Scientist: This site mixes exposed hydrocarbon with charged side chains and open backbone, so a binder has to cover greasy surface without stranding polar groups. The target is 2-amino-4-hydroxy-6-hydroxymethyldihydropteridine pyrophosphokinase from Alphaproteobacteria, and the design is a helical minibinder of 68 residues.

Target sequence: MCRCGPVILIALGANLPSSAGPPAATLNAALARLETLGVKILRRSSFYETPAWPDPGQPAFVNAVAAVETALQPVELLALLHGVETAFGRMRSAPNAPRTLDIDLLDYDGRVMTGGLTLPHPRIAERSFVLVPLAEAAPEWRHPTTGQGAGELLAKLADRTTPKLL

Starting binder: SNFFFDMEKINLSEKSLERIEAILLRLAAIAEKEERENPKFKDHYDAFRDDYDRYLRFVRRKLREVRQ

Predicted starting complex, target first:
């Protein structure tokens, strides 16, 4: 099987509106912001919707995965991603209010790191809302430590809600 | 994940700290422009500014420590 080389993968999710609008518009605005900041979007999954967990009374999440290109090192990229999260941030009504945008660094060229920054993301293999869009965005990807693709990992999940293609 | 919480646990080089400072400054400039275009979202931009100021102070403090 042909691998297209090492890849840098991020996951995006939102379930609350932002200054950019509803969750899908927020994800599009975040991706555009990453490009403005020099992080090139090579491929992006479709948007998927999942019920909020554990409280399905909360708004549903919109999720996507993107493959990106950057000259930033892993810690520098993570700082940029967190800065973009905060820029789409939270209302100032509460000190620990949830963020309207989550961006996770999933994999950085297959690197395995521990300490203050953990790579690959420790919960990739547990999350259908990551694995489903990941399989679309990077079908040749293999988990750096297990060697399994997103489809294999997805098949191993116990009872999980399937994200709905939007 | 909570990168800025985890940043206290990472031994960052001067070069990485300078790049992160530059990133934060660019984000602030973009947010100022967007606030001018969307003044009804003032509370949102105020919250971002509080987080940004905290992160920038942290990075600048670390830069001073590394440069001693």
């Amino acid at each position: 099987m042909c691998r297209c080389g090492p890849v840098i993968l991020i996951a995006l999710g939102a379930n609350l509106p932002s200054s950019a609008g509803p969750p899908a518009a927020t994800l599009n605005a975040a991706l555009a912001r990453l490009e403005t900041l020099g992080v090139k979007i090579l491929r992006r999954s479709s948007f998927y919707e999942t019920p909020a967990w554990p409280d399905p009374g909360q708004p549903a999440f919109v999720n996507a995965v993107a493959a990106v290109e950057t000259a930033l090192q892993p810690v520098e990229l993570l700082a940029l991603l967190h800065g973009v999260e905060t820029a789409f941030g939270r209302m100032r009504s509460a000190p620990n209010a949830p963020r309207t945008l989550d961006i996770d660094l999933l994999d950085y060229d297959g690197r395995v790191m521990t300490g203050g920054l953990t790579l690959p993301h420790p919960r990739i293999a547990e999350r259908s809302f990551v694995l489903v869009p990941l399989a679309e965005a990077a079908p040749e990807w293999r988990h750096p430590t297990t060697g399994q693709g997103a489809g294999e990992l997805l098949a191993k999940l116990a009872d999980r809600t399937t994200p709905k293609l939007l | 994940s909570n990168f800025f919480f985890d940043m206290e646990k990472i031994n960052l080089s001067e070069k990485s700290l300078e790049r992160i400072e530059a990133i934060l400054l660019r984000l602030a400039a973009i947010a100022e422009k967007e606030e001018r275009e969307n003044p009804k979202f003032k509370d949102h931009y105020d919250a971002f500014r509080d987080d940004y100021d905290r992160y920038l102070r942290f990075v600048r403090r670390k830069l001073r420590e590394v440069r001693q």

Colleague: The structures and binding effects discussed here all come from prediction, not measurement. Each trial puts one or more mutations into the baseline, meaning the best binder so far, and is judged against it.

Scientist: Is the D6S/E34V variant predicted to be the better binder?

Colleague: No, it is predicted to be far worse. Binder position 6, in helix 1, only grazes target G116 with either side chain. In helix 2, valine gives up the salt bridge between binder E34 and target R33. Binder H44 also loses its contacts with target A87 and F88. Since the mutations come together, neither can be assigned the blame.

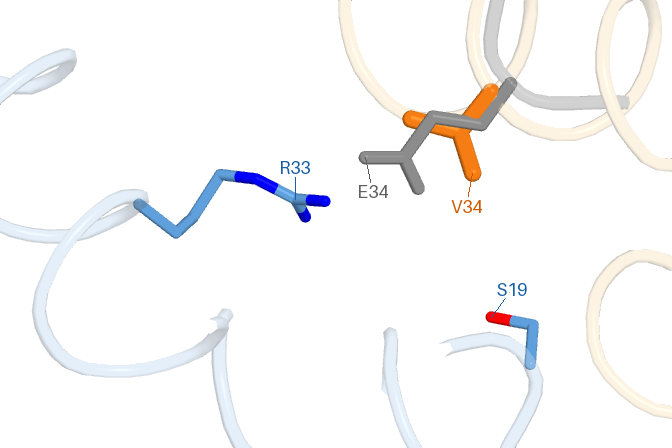
E34V near target S19 and R33, with the old side chain gray, the new one orange and target residues blue. Only one of the repeated predictions is pictured each time, with dashes for its possible hydrogen bonds; a bond that most other predictions lack is treated as absent in the text.

Scientist: In what direction, if any, would N2T move binding?

Colleague: Predicted binding stays put. This binder loop residue brushes target H82 and R99, while threonine makes no lasting contact. Binder H44 loses the same contacts as in the previous trial, so their loss alone seems unlikely to explain that drop.

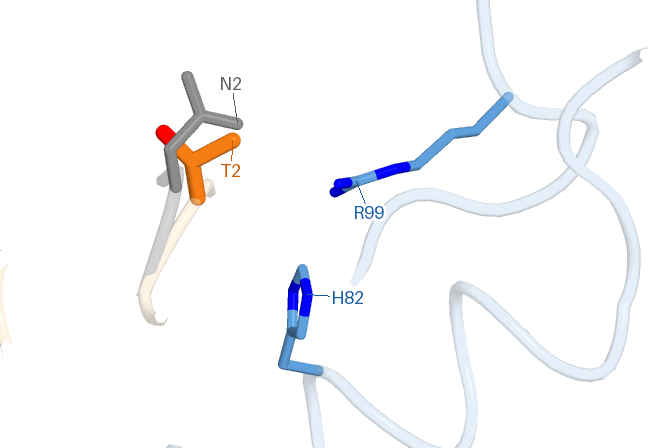
N2T with target H82 and R99.

Scientist: Should S16D be avoided?

Colleague: Yes, predicted binding drops sharply. Binder S16, in helix 2, rests against target E76 and hydrogen-bonds to it. Aspartate replaces a hydroxyl that can donate to a carboxylate with another negative charge, probably turning attraction into repulsion.

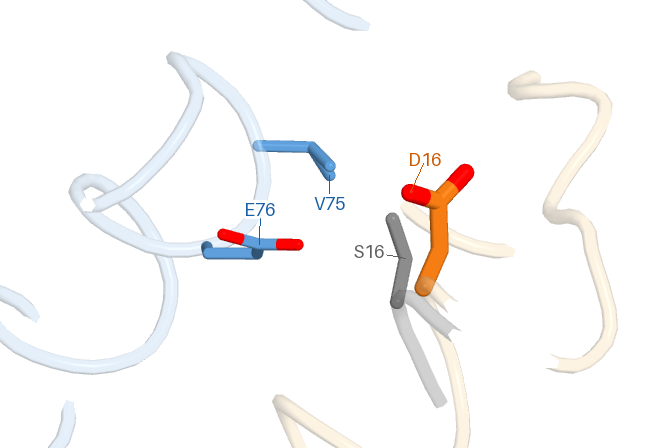
S16D beside target V75 and E76.

Scientist: Say we put L12F into the binder. Gain, loss, or no real change?

Colleague: No real change is expected. From the binder loop before helix 2, either leucine or phenylalanine lies against target V75. Both offer a nonpolar surface to the valine, and the larger ring apparently adds nothing useful.

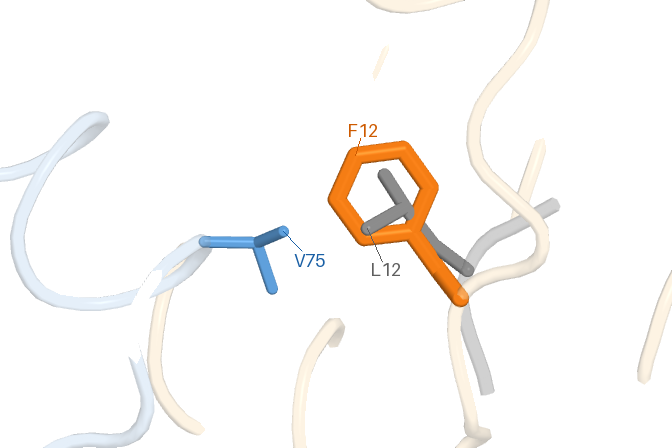
L12F next to target V75.

Scientist: Is F3Y/R19D predicted to bind better?

Colleague: No, much worse. Binder R19, in helix 2, forms a salt bridge with target E76, whereas aspartate puts a like charge beside it. In helix 1, binder F3 has no stable contact, while tyrosine meets target H121 and hydrogen-bonds through its backbone to target H82. Repulsion at E76 is a plausible cause, echoing S16D, though this trial doesn't isolate it.

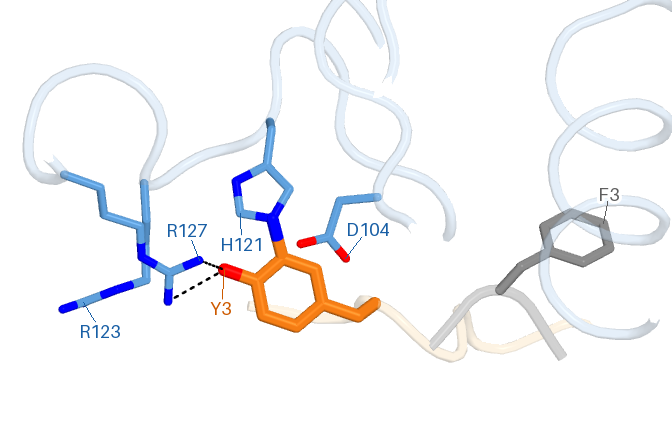
F3Y with target D104, H121, R123 and R127, the old binder laid onto the new pose.

Scientist: Which way, if any, would I20L move binding?

Colleague: Downward, by prediction. Binder I20, in helix 2, fits against both target E76 and A79, but leucine keeps only E76. Binder S16 also stops packing against E76, and new contacts elsewhere don't compensate. These side chains are equal in size and differ in branching, which suggests that shape matters here.

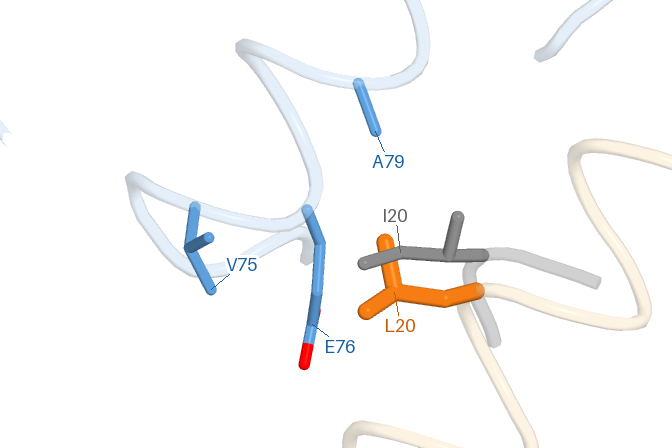
I20L among target V75, E76 and A79.

Scientist: Should we avoid R19E/E34R?

Colleague: Yes, computed binding falls steeply. Both mutations reverse a charge in helix 2, where binder R19 pairs with target E76 and binder E34 with target R33. Repulsion is a reasonable guess, but the variant can't be placed reliably on the target, so its contacts are unknown.

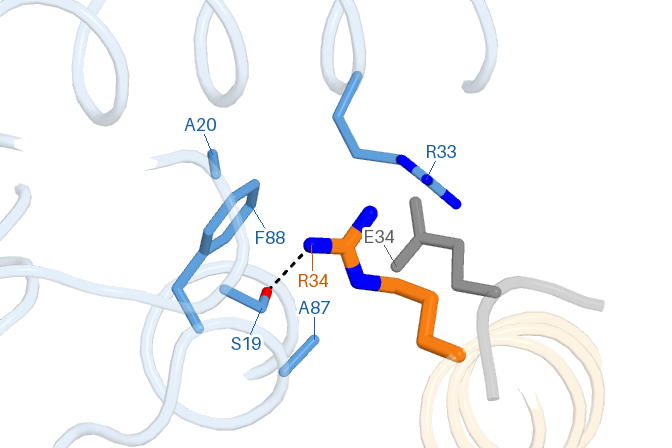
E34R with target S19, A20, R33, A87 and F88.

Scientist: Suppose we introduce K9L. Gain, loss, or no real change?

Colleague: No real change is predicted. Binder K9, in helix 1, skims target G116, and leucine settles more fully against it. Binder N38 also picks up target S19. These extra contacts with target loops seem to be worth little, and the starting design remains the baseline.

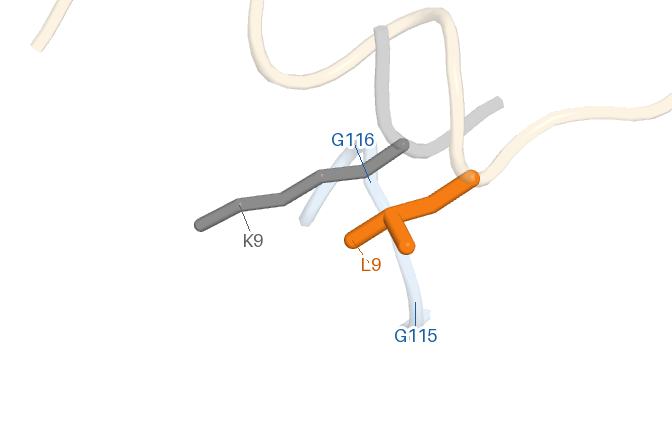
K9L beside target G115 and G116.

Scientist: Is F3V/S16R predicted to be the better binder?

Colleague: No, it comes out far worse. Valine at binder position 3 only brushes target H82. Arginine at position 16 lies against target Q73, giving up serine's hydrogen bond and packing with target E76. A positive charge might seem suited to that glutamate, but arginine may be too long to take serine's place. A contribution from F3V can't be excluded.

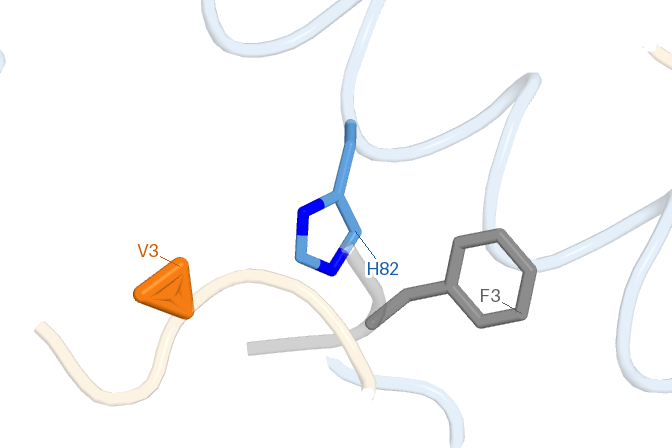
F3V near target H82, the old binder laid onto the new pose.

Scientist: In what direction, if any, would Y45L/D46W shift binding?

Colleague: In neither, as modelled. Both sit in binder helix 3. Leucine loses the tyrosine's faint contact with target S19, and tryptophan, like the aspartate it replaces, hardly reaches target R92. Binder M7 gains packing against target V75, L78 and A79, with no evident net benefit.

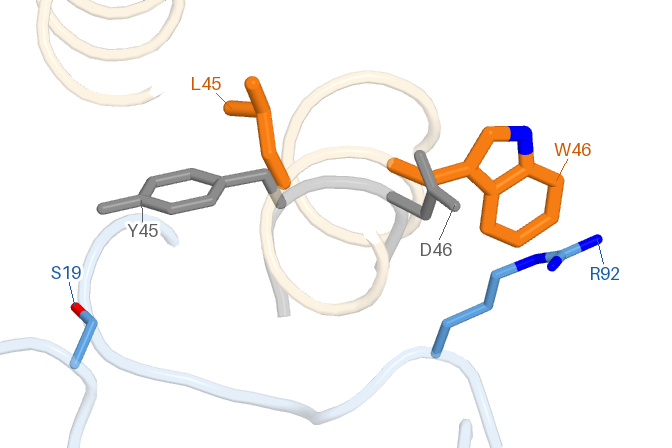
Y45L and D46W with target S19 and R92.

Scientist: Should E34K be avoided?

Colleague: Not necessarily; it's predicted to be neutral. Lysine forfeits the salt bridge to target R33 and merely grazes that residue, so the bridge looks dispensable. That shifts suspicion toward R19E in the R19E/E34R trial. It also suggests that D6S/E34V suffers from something else, perhaps the loss of binder D6 or valine's poor suitability for a helix.

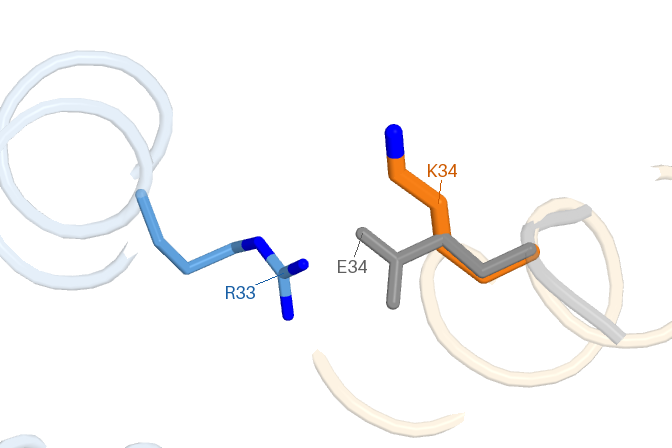
E34K next to target R33.

Scientist: Say we engineer F5E/D43Q into the binder. Gain, loss, or no real change?

Colleague: A predicted gain, and this becomes the baseline. Binder position 5, in helix 1, has no lasting target contact before or after. Glutamine at 43 drops the aspartate's marginal contacts with target M91 and R92, and binder H44 comes away from target F88. The contacts don't explain the gain. A more polar binder surface might help, but neither mutation can be credited alone.

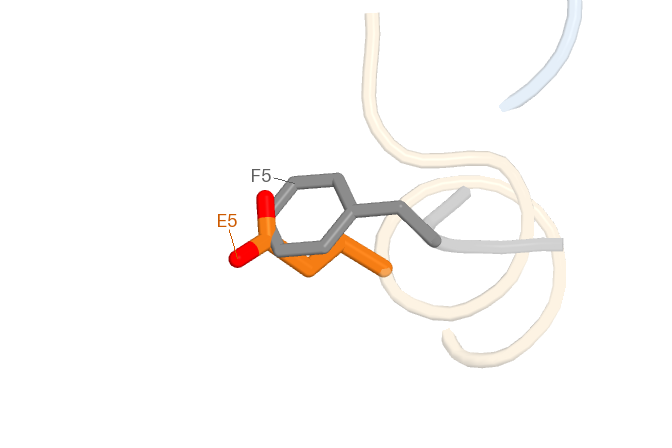
F5E, with no target residue close enough to be drawn.

Scientist: Is R49L predicted to bind better than that baseline?

Colleague: Yes, better, and it is carried forward. Neither side chain at this helix 3 position steadily touches the target. Over in helix 1, binder D6 gains a hydrogen bond to target H82, and binder D6 and M7 meet target L78 as binder F3 leaves it. The effect is presumably indirect, perhaps through how the binder's helices settle together.

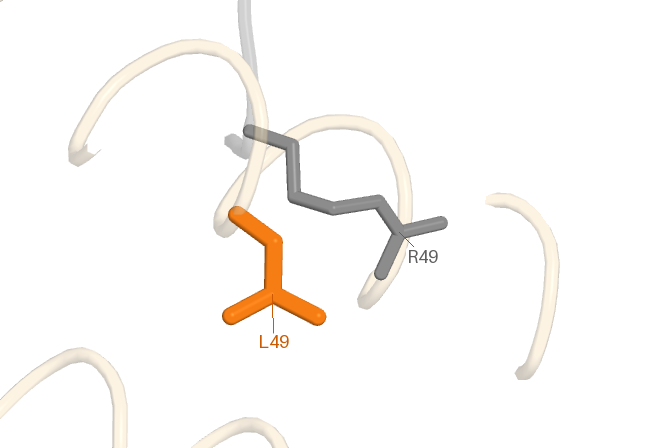
R49L, with no target residue near enough to show.

Scientist: Which way, if any, would I20E move binding?

Colleague: Far downward in the prediction. Binder I20 nestles against target E76 and A79, while the glutamate variant has no trustworthy bound arrangement. Burying a carboxylate beside another would probably be costly, especially at a position sensitive even to leucine.

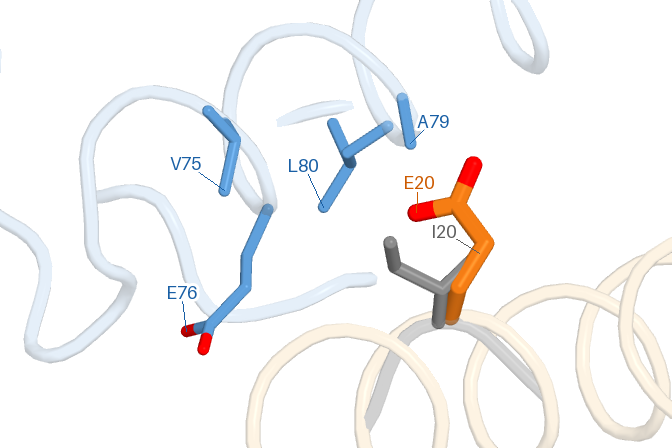
I20E with target V75, E76, A79 and L80, the variant laid onto the earlier design's pose.

Scientist: Should F48V be avoided?

Colleague: No, it boosts predicted binding and joins the baseline. Valine, in binder helix 3, keeps the phenylalanine's contacts with target T86 and A87. Binder H44 gains a hydrogen bond to the backbone of target A87, and binder Y55 comes against target T86, although H44 leaves target M91. The smaller side chain may let the helix seat more closely.

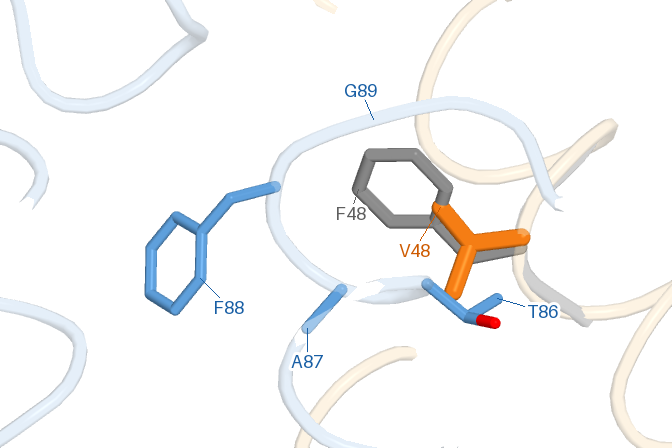
F48V beside target T86, A87, F88 and G89.

Scientist: Suppose we add N2S. Gain, loss, or no real change?

Colleague: No real change is computed, so the baseline stands. Serine in this binder loop skims target H82 and R99 just as asparagine does. Together with N2T, that suggests the position contributes little.

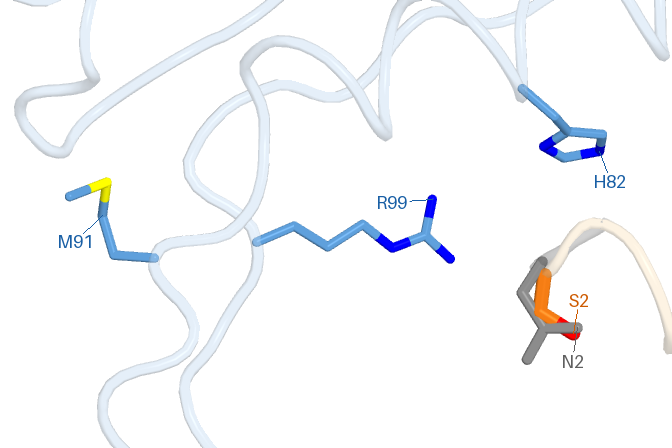
N2S with target H82, M91 and R99.

Scientist: Is the Y52K variant predicted to be the better binder?

Colleague: No, it is predicted to be worse. Binder Y52, in helix 3, covers target G83 and T86 and hydrogen-bonds to the G83 backbone. Lysine keeps both G83 interactions but trades packing against T86 for a hydrogen bond. Despite some new contacts elsewhere, binder D6 and M7 lose target L78, and D6 loses its bond to target H82. A broad ring probably suits the flat surface around a glycine better than a flexible, charged chain does.

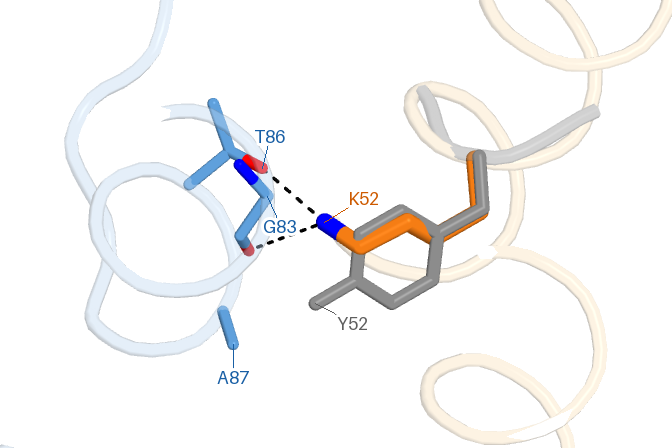
Y52K near target G83, T86 and A87.

Scientist: Which design is best overall?

Colleague: The one carrying F5E/D43Q/F48V/R49L. It is predicted to bind far better than the start, and its interface is modelled with confidence.

Final binder: SNFFEDMEKINLSEKSLERIEAILLRLAAIAEKEERENPKFKQHYDAVLDDYDRYLRFVRRKLREVRQ

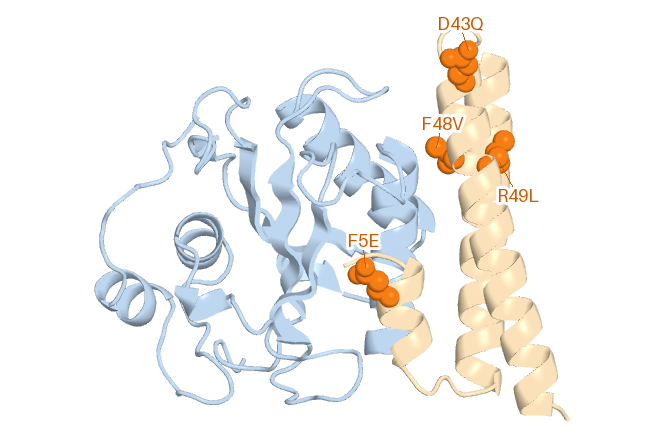
The whole final complex, with the target pale blue, the binder pale orange and side chains that differ from the start as orange spheres.

Scientist: So what does this target want from a binder?

Colleague: The predictions favor a close match around target E76: a small hydrogen-bond donor at binder position 16, a positive arginine at 19, and isoleucine at 20 reaching target A79. Nonpolar contacts flank that center, with binder I10 and L12 on target V75, binder I23 on target L72 and L80, and binder L27 on target L37 and G83. Of those flanking positions only 12 is varied, and it also accepts phenylalanine.

Along target G83, T86 and A87, the predictions favor tyrosine over lysine at binder position 52 and compact valine over phenylalanine at 48. Away from the interface they prefer binder L49 and the E5 and Q43 pair, while the salt bridge to target R33 appears optional. They argue most strongly against acidic side chains at binder positions 16 and 20. Acids at 19 and arginine at 16 look best avoided too, though that evidence comes from paired mutations.